# Changing a minibinder against a Clostridium senegalense transcriptional repressor

The surface to be covered on this target, a transcriptional repressor from Clostridium senegalense, is formed by helices and their adjoining loops. It mixes charged and polar side chains with aromatic and aliphatic ones.

The target sequence, possibly one domain of the protein: MDVCKDLKEKNLKVTKARVSILELLFKSDKCLSANEIWENIRKTLIGIDLSTVYRNLDVLVNKNIIEKDILDNNIYVYSIQEDIHMHTIICERCNKAFEIECPMPKLREYIRLKTGVIITDQCINVKNGICKECNKINEK

The starting binder, 71 residues long: GITDNIPIEFENGYAYVKIRDYYVDLGKTDDGGIYAKILREEDDDDNPLVEKILPSLEDVLEFIEEWIENQ

Folding the sequences together gives this model.
Amino acid sequence: MDVCKDLKEKNLKVTKARVSILELLFKSDKCLSANEIWENIRKTLIGIDLSTVYRNLDVLVNKNIIEKDILDNNIYVYSIQEDIHMHTIICERCNKAFEIECPMPKLREYIRLKTGVIITDQCINVKNGICKECNKINEK
Amino acid sequence: GITDNIPIEFENGYAYVKIRDYYVDLGKTDDGGIYAKILREEDDDDNPLVEKILPSLEDVLEFIEEWIENQ
């Protein structure tokens, strides 16, 4: 993921706060609250206040770069917008790469409808498999 | 005035609001006051147009309204 490119494509100024927020959310395996985001990025952006974080989070949500969700305890959390990035699966035999749209939106909806559980994970950790061509060889 | 019907909701002592072409970052201070920063979308977060600490949200909104009207 190229954070600067994503910001420019959405006609957003590249700022230290926006880059730091997006890099943090991209690396995180879970959704983060504004306070969690602030605590992490203030380590490198000295003096950044929480209002600056909220404002930039709202800008990023409105541009569909990140998602905003509410947890059962009424805390808002943020994650990378899953329908704007591709998920790569690599055949472990021939190394051919297959790209799909991130399946997390569909998976979240399915789980919510079936169980009422709200998933806080950002992505599926499925990176390897066996492609159709390589699987035909195994059948013989 | 221009600030009268603007909803402001603080979360963990912080809020922001957009008034016309300006963003206003708000925060509650330890002393019970409110700080305000006024920025445009193109301004750097480190270089606000205005920084002010006032005793109450009402004082801050009055200041913001006066400042914006004089731009």

All structures and outcomes here are computed rather than measured, so real binding may differ. Each trial alters the template, meaning the best design so far. The first template is the starting binder, which cannot be placed reliably on the target.

## Trial 1: Lysine in place of Glu62

The binder's Glu62 lies in its helix and has no assignable target contacts. Reversing its charge leaves predicted binding about the same, and the change is not kept. The binder's placement remains uncertain.

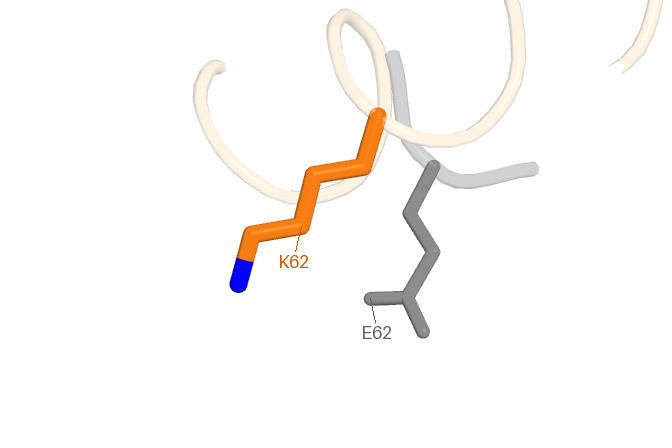
Lysine in place of Glu62, with the old side chain gray and the new one orange; target residues, blue in close-ups, are too distant to appear. Here and below, any dashes link polar atoms that lie close in one sampled model; a bond that most other predictions lack is treated as absent in the text.

## Trial 2: Lysine in place of Glu11, proline in place of Leu49

The binder's Glu11 is in a loop and Leu49 in its fourth strand, neither with known partners. Predicted binding is weaker. No dependable contacts emerge; proline often disrupts strands, but either change could be responsible.

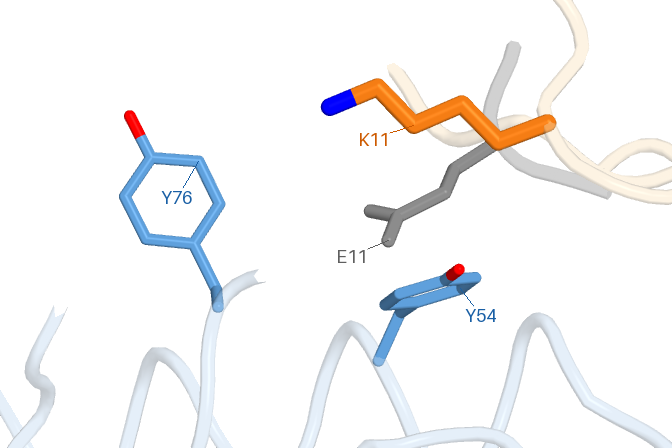
Lysine in place of Glu11, with target Tyr54 and Tyr76.

## Trial 3: Lysine in place of Glu41

This change reverses a charge in a binder loop whose contacts are undefined. It is computed to be unfavorable. Without a trustworthy arrangement of the chains, the cause is unclear.

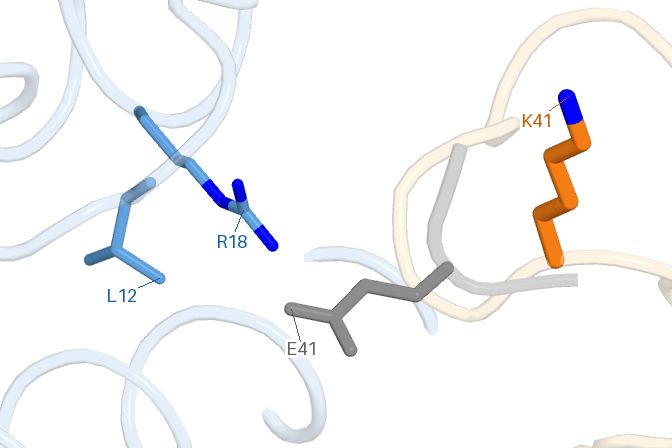
Lysine in place of Glu41, with target Leu12 and Arg18.

## Trial 4: Histidine in place of Tyr16

Tyr16, on the binder's first strand, has no established partners. The predicted effect of histidine is negative. Its ring offers less packing surface, though no reliable contacts support that explanation.

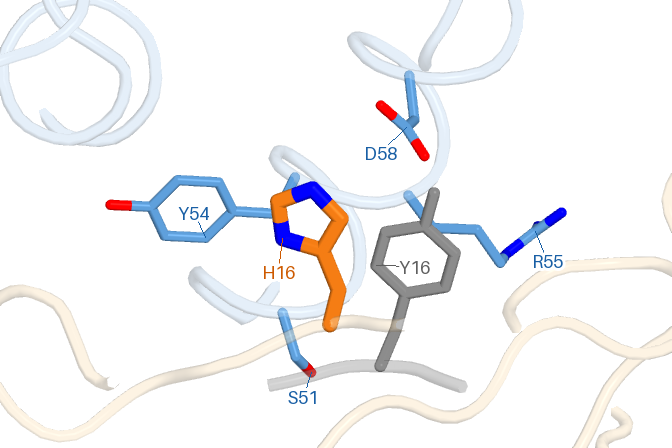
Histidine in place of Tyr16, with target Ser51, Tyr54, Arg55 and Asp58.

## Trial 5: Isoleucine in place of Asp25

Asp25 sits on the binder's second strand, its contacts likewise unknown. With isoleucine, predicted binding is weaker. The complex stays unresolved, so a need for the acid is only a possibility.

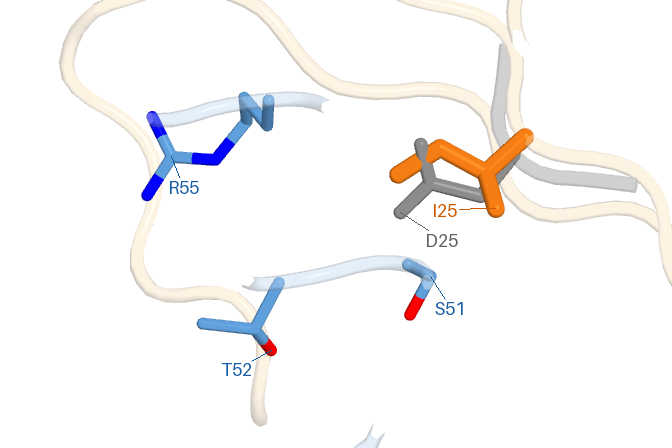
Isoleucine in place of Asp25, with target Ser51, Thr52 and Arg55 and the old binder overlaid on the new pose.

## Trial 6: Glutamate in place of Asp25

Here the same binder side chain keeps its charge and grows by one carbon. The change is computed to be unfavorable, leaving the starting binder as the template. Contacts remain uncertain, but charge alone seems insufficient here.

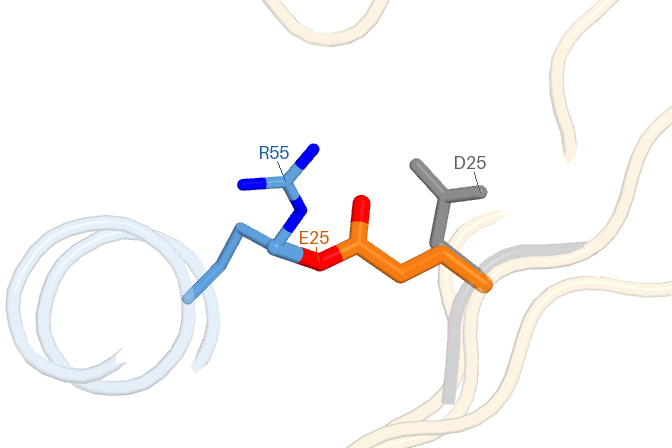
Glutamate in place of Asp25, with target Arg55 and the old binder overlaid on the new pose.

## Trial 7: Alanine in place of Glu11, phenylalanine in place of Leu39

Neither the binder's loop residue Glu11 nor Leu39, on its third strand, has defined contacts. Predicted binding is far stronger, and both changes enter the template.

The binder now takes a well-defined position. Its Phe39 rests against target Arg55, while Ala11 only grazes target Leu50 and Tyr54. Aromatic rings interact well with arginine's flat, positive end, which may explain the gain, but this trial cannot separate the changes.

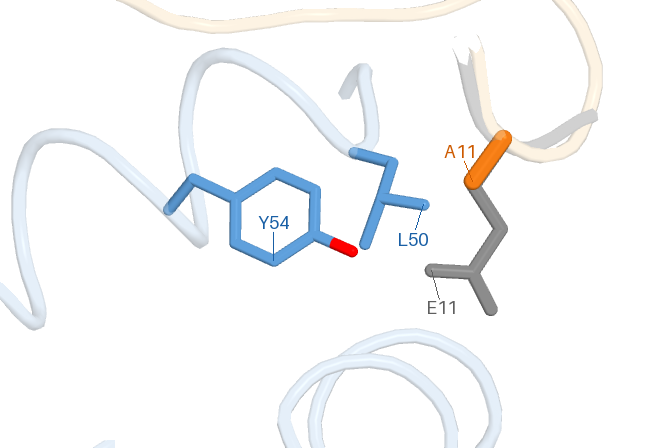
Alanine in place of Glu11, with target Leu50 and Tyr54 and the old binder overlaid on the new pose.

## Trial 8: Glutamate in place of Tyr16, threonine in place of Tyr23

The binder's Tyr16 lies against target Tyr54, Arg55 and Asp58, hydrogen bonding to the last. Its second-strand Tyr23 contacts target Arg55 and Val59. The predicted effect is strongly negative, and the binder loses its defined position. Removing both rings around Arg55 may be costly, and glutamate could also repel Asp58.

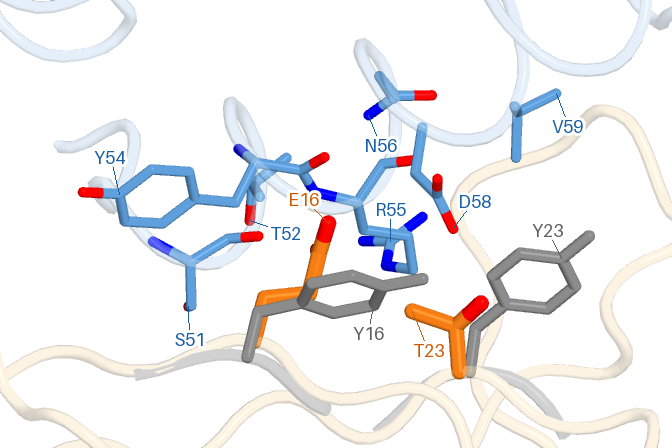
Glutamate in place of Tyr16 and threonine in place of Tyr23, overlaid on the earlier pose near target Tyr54, Arg55, Asp58 and Val59.

## Trial 9: Asparagine in place of Tyr14

Tyr14, on the binder's first strand, covers target Trp38, Asp49, Leu50 and Ser51 and hydrogen bonds to Asp49. Predicted binding is far weaker, with no reliable placement. Asparagine can hydrogen bond but is probably too small to span this patch.

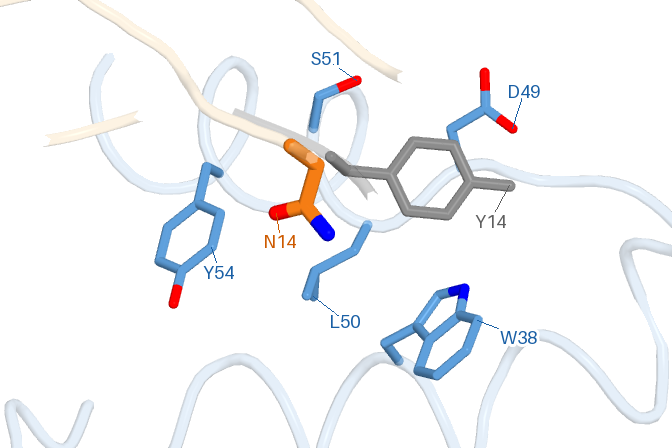
Asparagine in place of Tyr14, with target Trp38, Asp49, Leu50 and Ser51.

## Trial 10: Arginine in place of Leu26, tryptophan in place of Asp45

The binder's second-strand Leu26 just brushes target Ser51. Its loop residue Asp45 contacts target Thr52, forms a salt bridge with Arg55 and hydrogen bonds to Asn56. Together the changes are computed to be highly unfavorable. New contacts cannot be assigned; losing the aspartate's polar network is a plausible cause, though the added arginine may contribute.

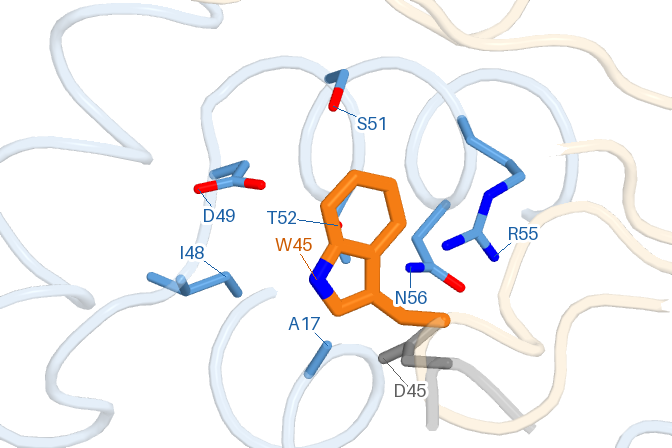
Tryptophan in place of Asp45, overlaid on the earlier pose near target Thr52, Arg55 and Asn56.

## Trial 11: Tyrosine in place of Glu41

The binder's Glu41 now lies against target Leu12 and Val59, with a backbone hydrogen bond to Arg18 and a salt bridge to Lys63. Predicted binding becomes much weaker, and the placement uncertain. Neither tyrosine nor the earlier lysine can form that bridge, suggesting that negative charge matters here.

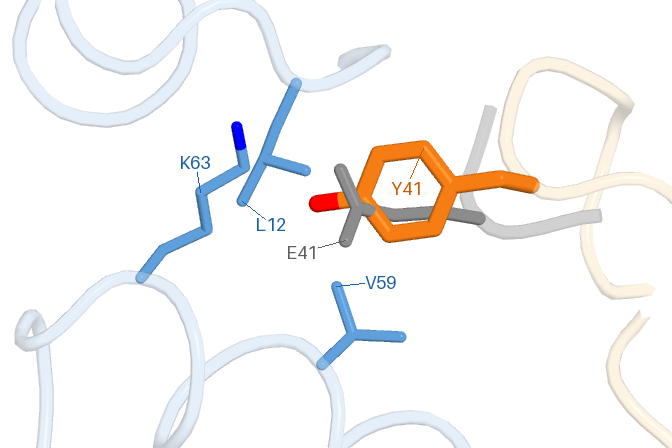
Tyrosine in place of Glu41, with target Leu12, Val59 and Lys63.

## Trial 12: Glutamine in place of Ala11, lysine in place of Tyr14

The binder's Ala11 skims target Leu50 and Tyr54, while its Tyr14 covers the patch around target Trp38 and Asp49. The predicted effect is negative.

Gln11 grazes only Leu50, and Lys14 forms a salt bridge with Asp49 but gives up the ring's other contacts. Elsewhere, binder Glu41 gains a hydrogen bond to target Asn62, while binder Asn12 loses target Asn35 and Trp38. The new bonds apparently fail to offset the losses.

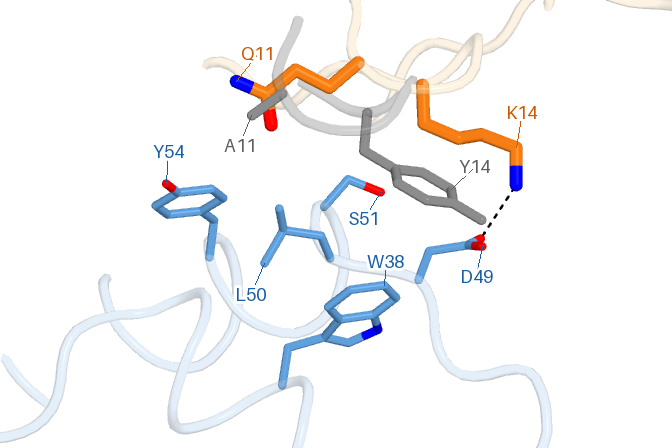
Lysine in place of Tyr14 and glutamine in place of Ala11, with target Trp38, Asp49, Leu50 and Tyr54.

## Trial 13: Methionine in place of Tyr16, asparagine in place of Asp43

The binder's Tyr16 meets target Tyr54, Arg55 and Asp58, whereas its loop residue Asp43 has no consistent partner. Predicted binding is far weaker, and the complex becomes ill-defined. Losing tyrosine's ring and hydroxyl seems the likelier cause, although removing a negative charge could also matter.

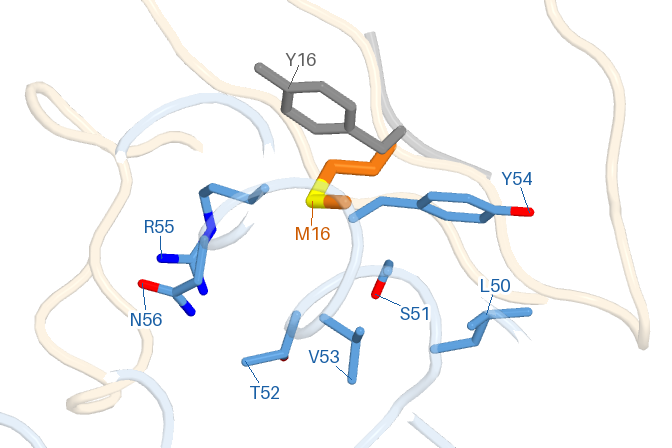
Methionine in place of Tyr16, overlaid on the earlier pose near target Ser51, Tyr54 and Arg55.

## Trial 14: Glutamate in place of Ala11

The binder's Ala11, in faint contact with target Leu50 and Tyr54, reverts to the starting residue. The change is computed to be favorable and joins the template.

Glu11 rests on Leu50 and hydrogen bonds to Tyr54, probably because it combines reach with a good acceptor. Only Phe39 now differs from the start, so the gain in trial 7 can be credited to phenylalanine.

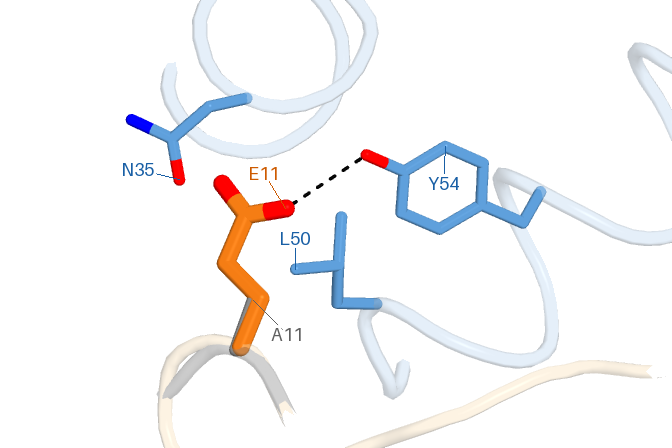
Glutamate in place of Ala11, with target Asn35, Leu50 and Tyr54.

## Trial 15: Tyrosine in place of both Asn12 and Glu41

The binder's loop residue Asn12 hydrogen bonds to target Asn35 and touches Trp38, while its Glu41 pairs with target Lys63. A large negative effect is predicted.

Both tyrosines preserve packing, but the Asn35 bond and Lys63 bridge vanish, as does binder Tyr35's hydrogen bond to target Ser51. Bulk seems a poor substitute for these polar links, and trial 11 suggests Tyr41 alone could explain the result.

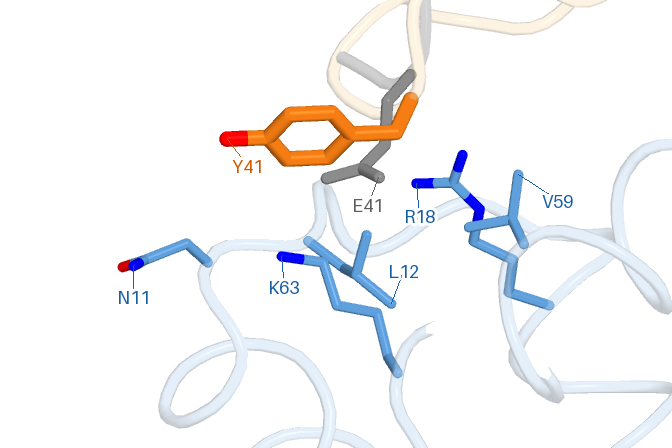
Tyrosine in place of Glu41, with target Leu12, Arg18, Val59 and Lys63.

## Trial 16: Valine in place of Phe39

The binder's Phe39 lies against target Arg55. With valine, predicted binding is much weaker. Val39 scarcely reaches the arginine, and the binder shifts: its Glu11 leaves target Leu50 for Lys68 and Tyr76, and its Asn12 loses target Asn35 and Trp38. Since leucine also fares poorly, the ring appears to offer more than hydrophobicity.

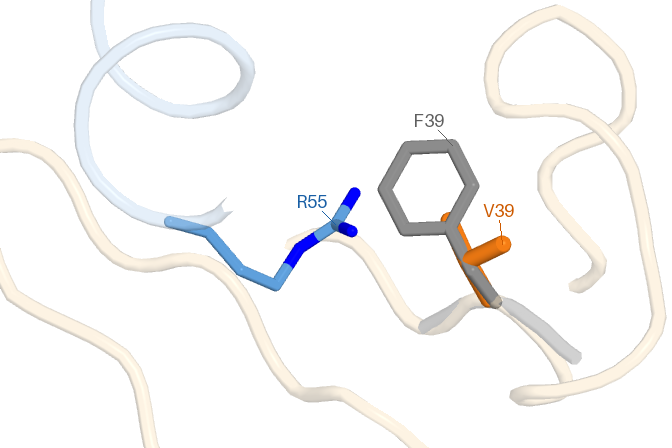
Valine in place of Phe39, with target Arg55 and the old binder overlaid on the new pose.

## Trial 17: Tyrosine in place of Glu11, glutamate in place of Asp45

The binder's Glu11 engages target Leu50 and Tyr54, and its Asp45 links target Thr52, Arg55 and Asn56. The pair is computed to be strongly unfavorable. Both replacements make only glancing contacts, without the earlier hydrogen bonds or salt bridge. Glutamate may be too long for position 45, but its share of the loss is unknown.

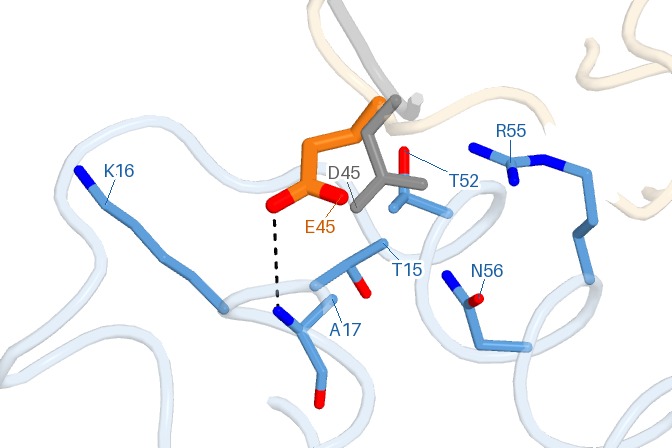
Glutamate in place of Asp45, with target Thr15, Lys16, Ala17, Thr52, Arg55 and Asn56.

## Trial 18: Asparagine in place of Asp25

The binder's Asp25 contacts target Ser51 and forms a salt bridge with Arg55. Predicted binding is far weaker. Asn25 keeps the packing and hydrogen bonds to target Thr52, but the bridge disappears. Binder Tyr14 and Tyr35 also lose hydrogen bonds to target Asp49 and Ser51, respectively. Taken with isoleucine and glutamate, this suggests that both aspartate's charge and its length matter.

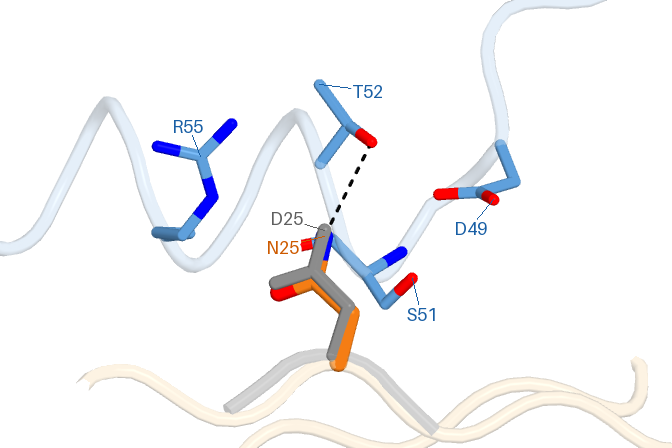
Asparagine in place of Asp25, with target Asp49, Ser51, Thr52 and Arg55.

## What this target wants from a binder

The best design is the template from trial 14, with far stronger predicted binding than the start and a confidently modelled interface. Its only net change is phenylalanine in place of Leu39.

Its sequence: GITDNIPIEFENGYAYVKIRDYYVDLGKTDDGGIYAKIFREEDDDDNPLVEKILPSLEDVLEFIEEWIENQ

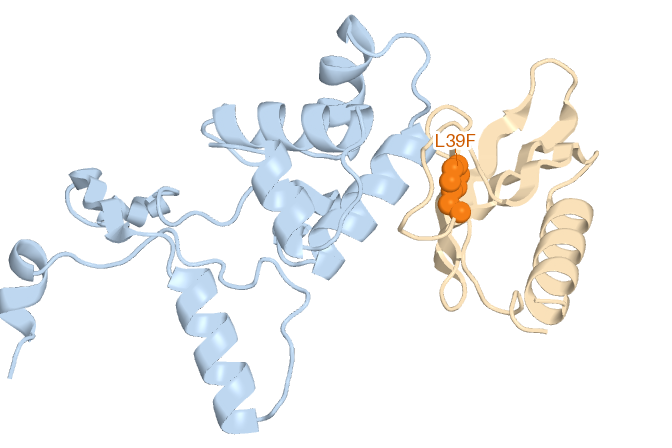
The final complex, with the target pale blue, the binder pale orange and phenylalanine in place of Leu39 shown as orange spheres.

The predictions favor surrounding target Arg55 with aromatic rings and short acids: binder Phe39, Tyr16 and Asp25, along with Tyr23 and Asp45, which are tested only in paired changes. Beyond this center, they favor binder Tyr14 across target Trp38 and Asp49, binder Glu11 reaching target Tyr54, and binder Glu41 paired with target Lys63. Binder Asn12, Tyr35 and Asp44 add modelled polar links, the last to target Lys13, though their individual worth is untested.

The predictions argue against replacing the interface rings with smaller or aliphatic side chains, neutralizing or reversing the bridging acids, and treating aspartate and glutamate as interchangeable.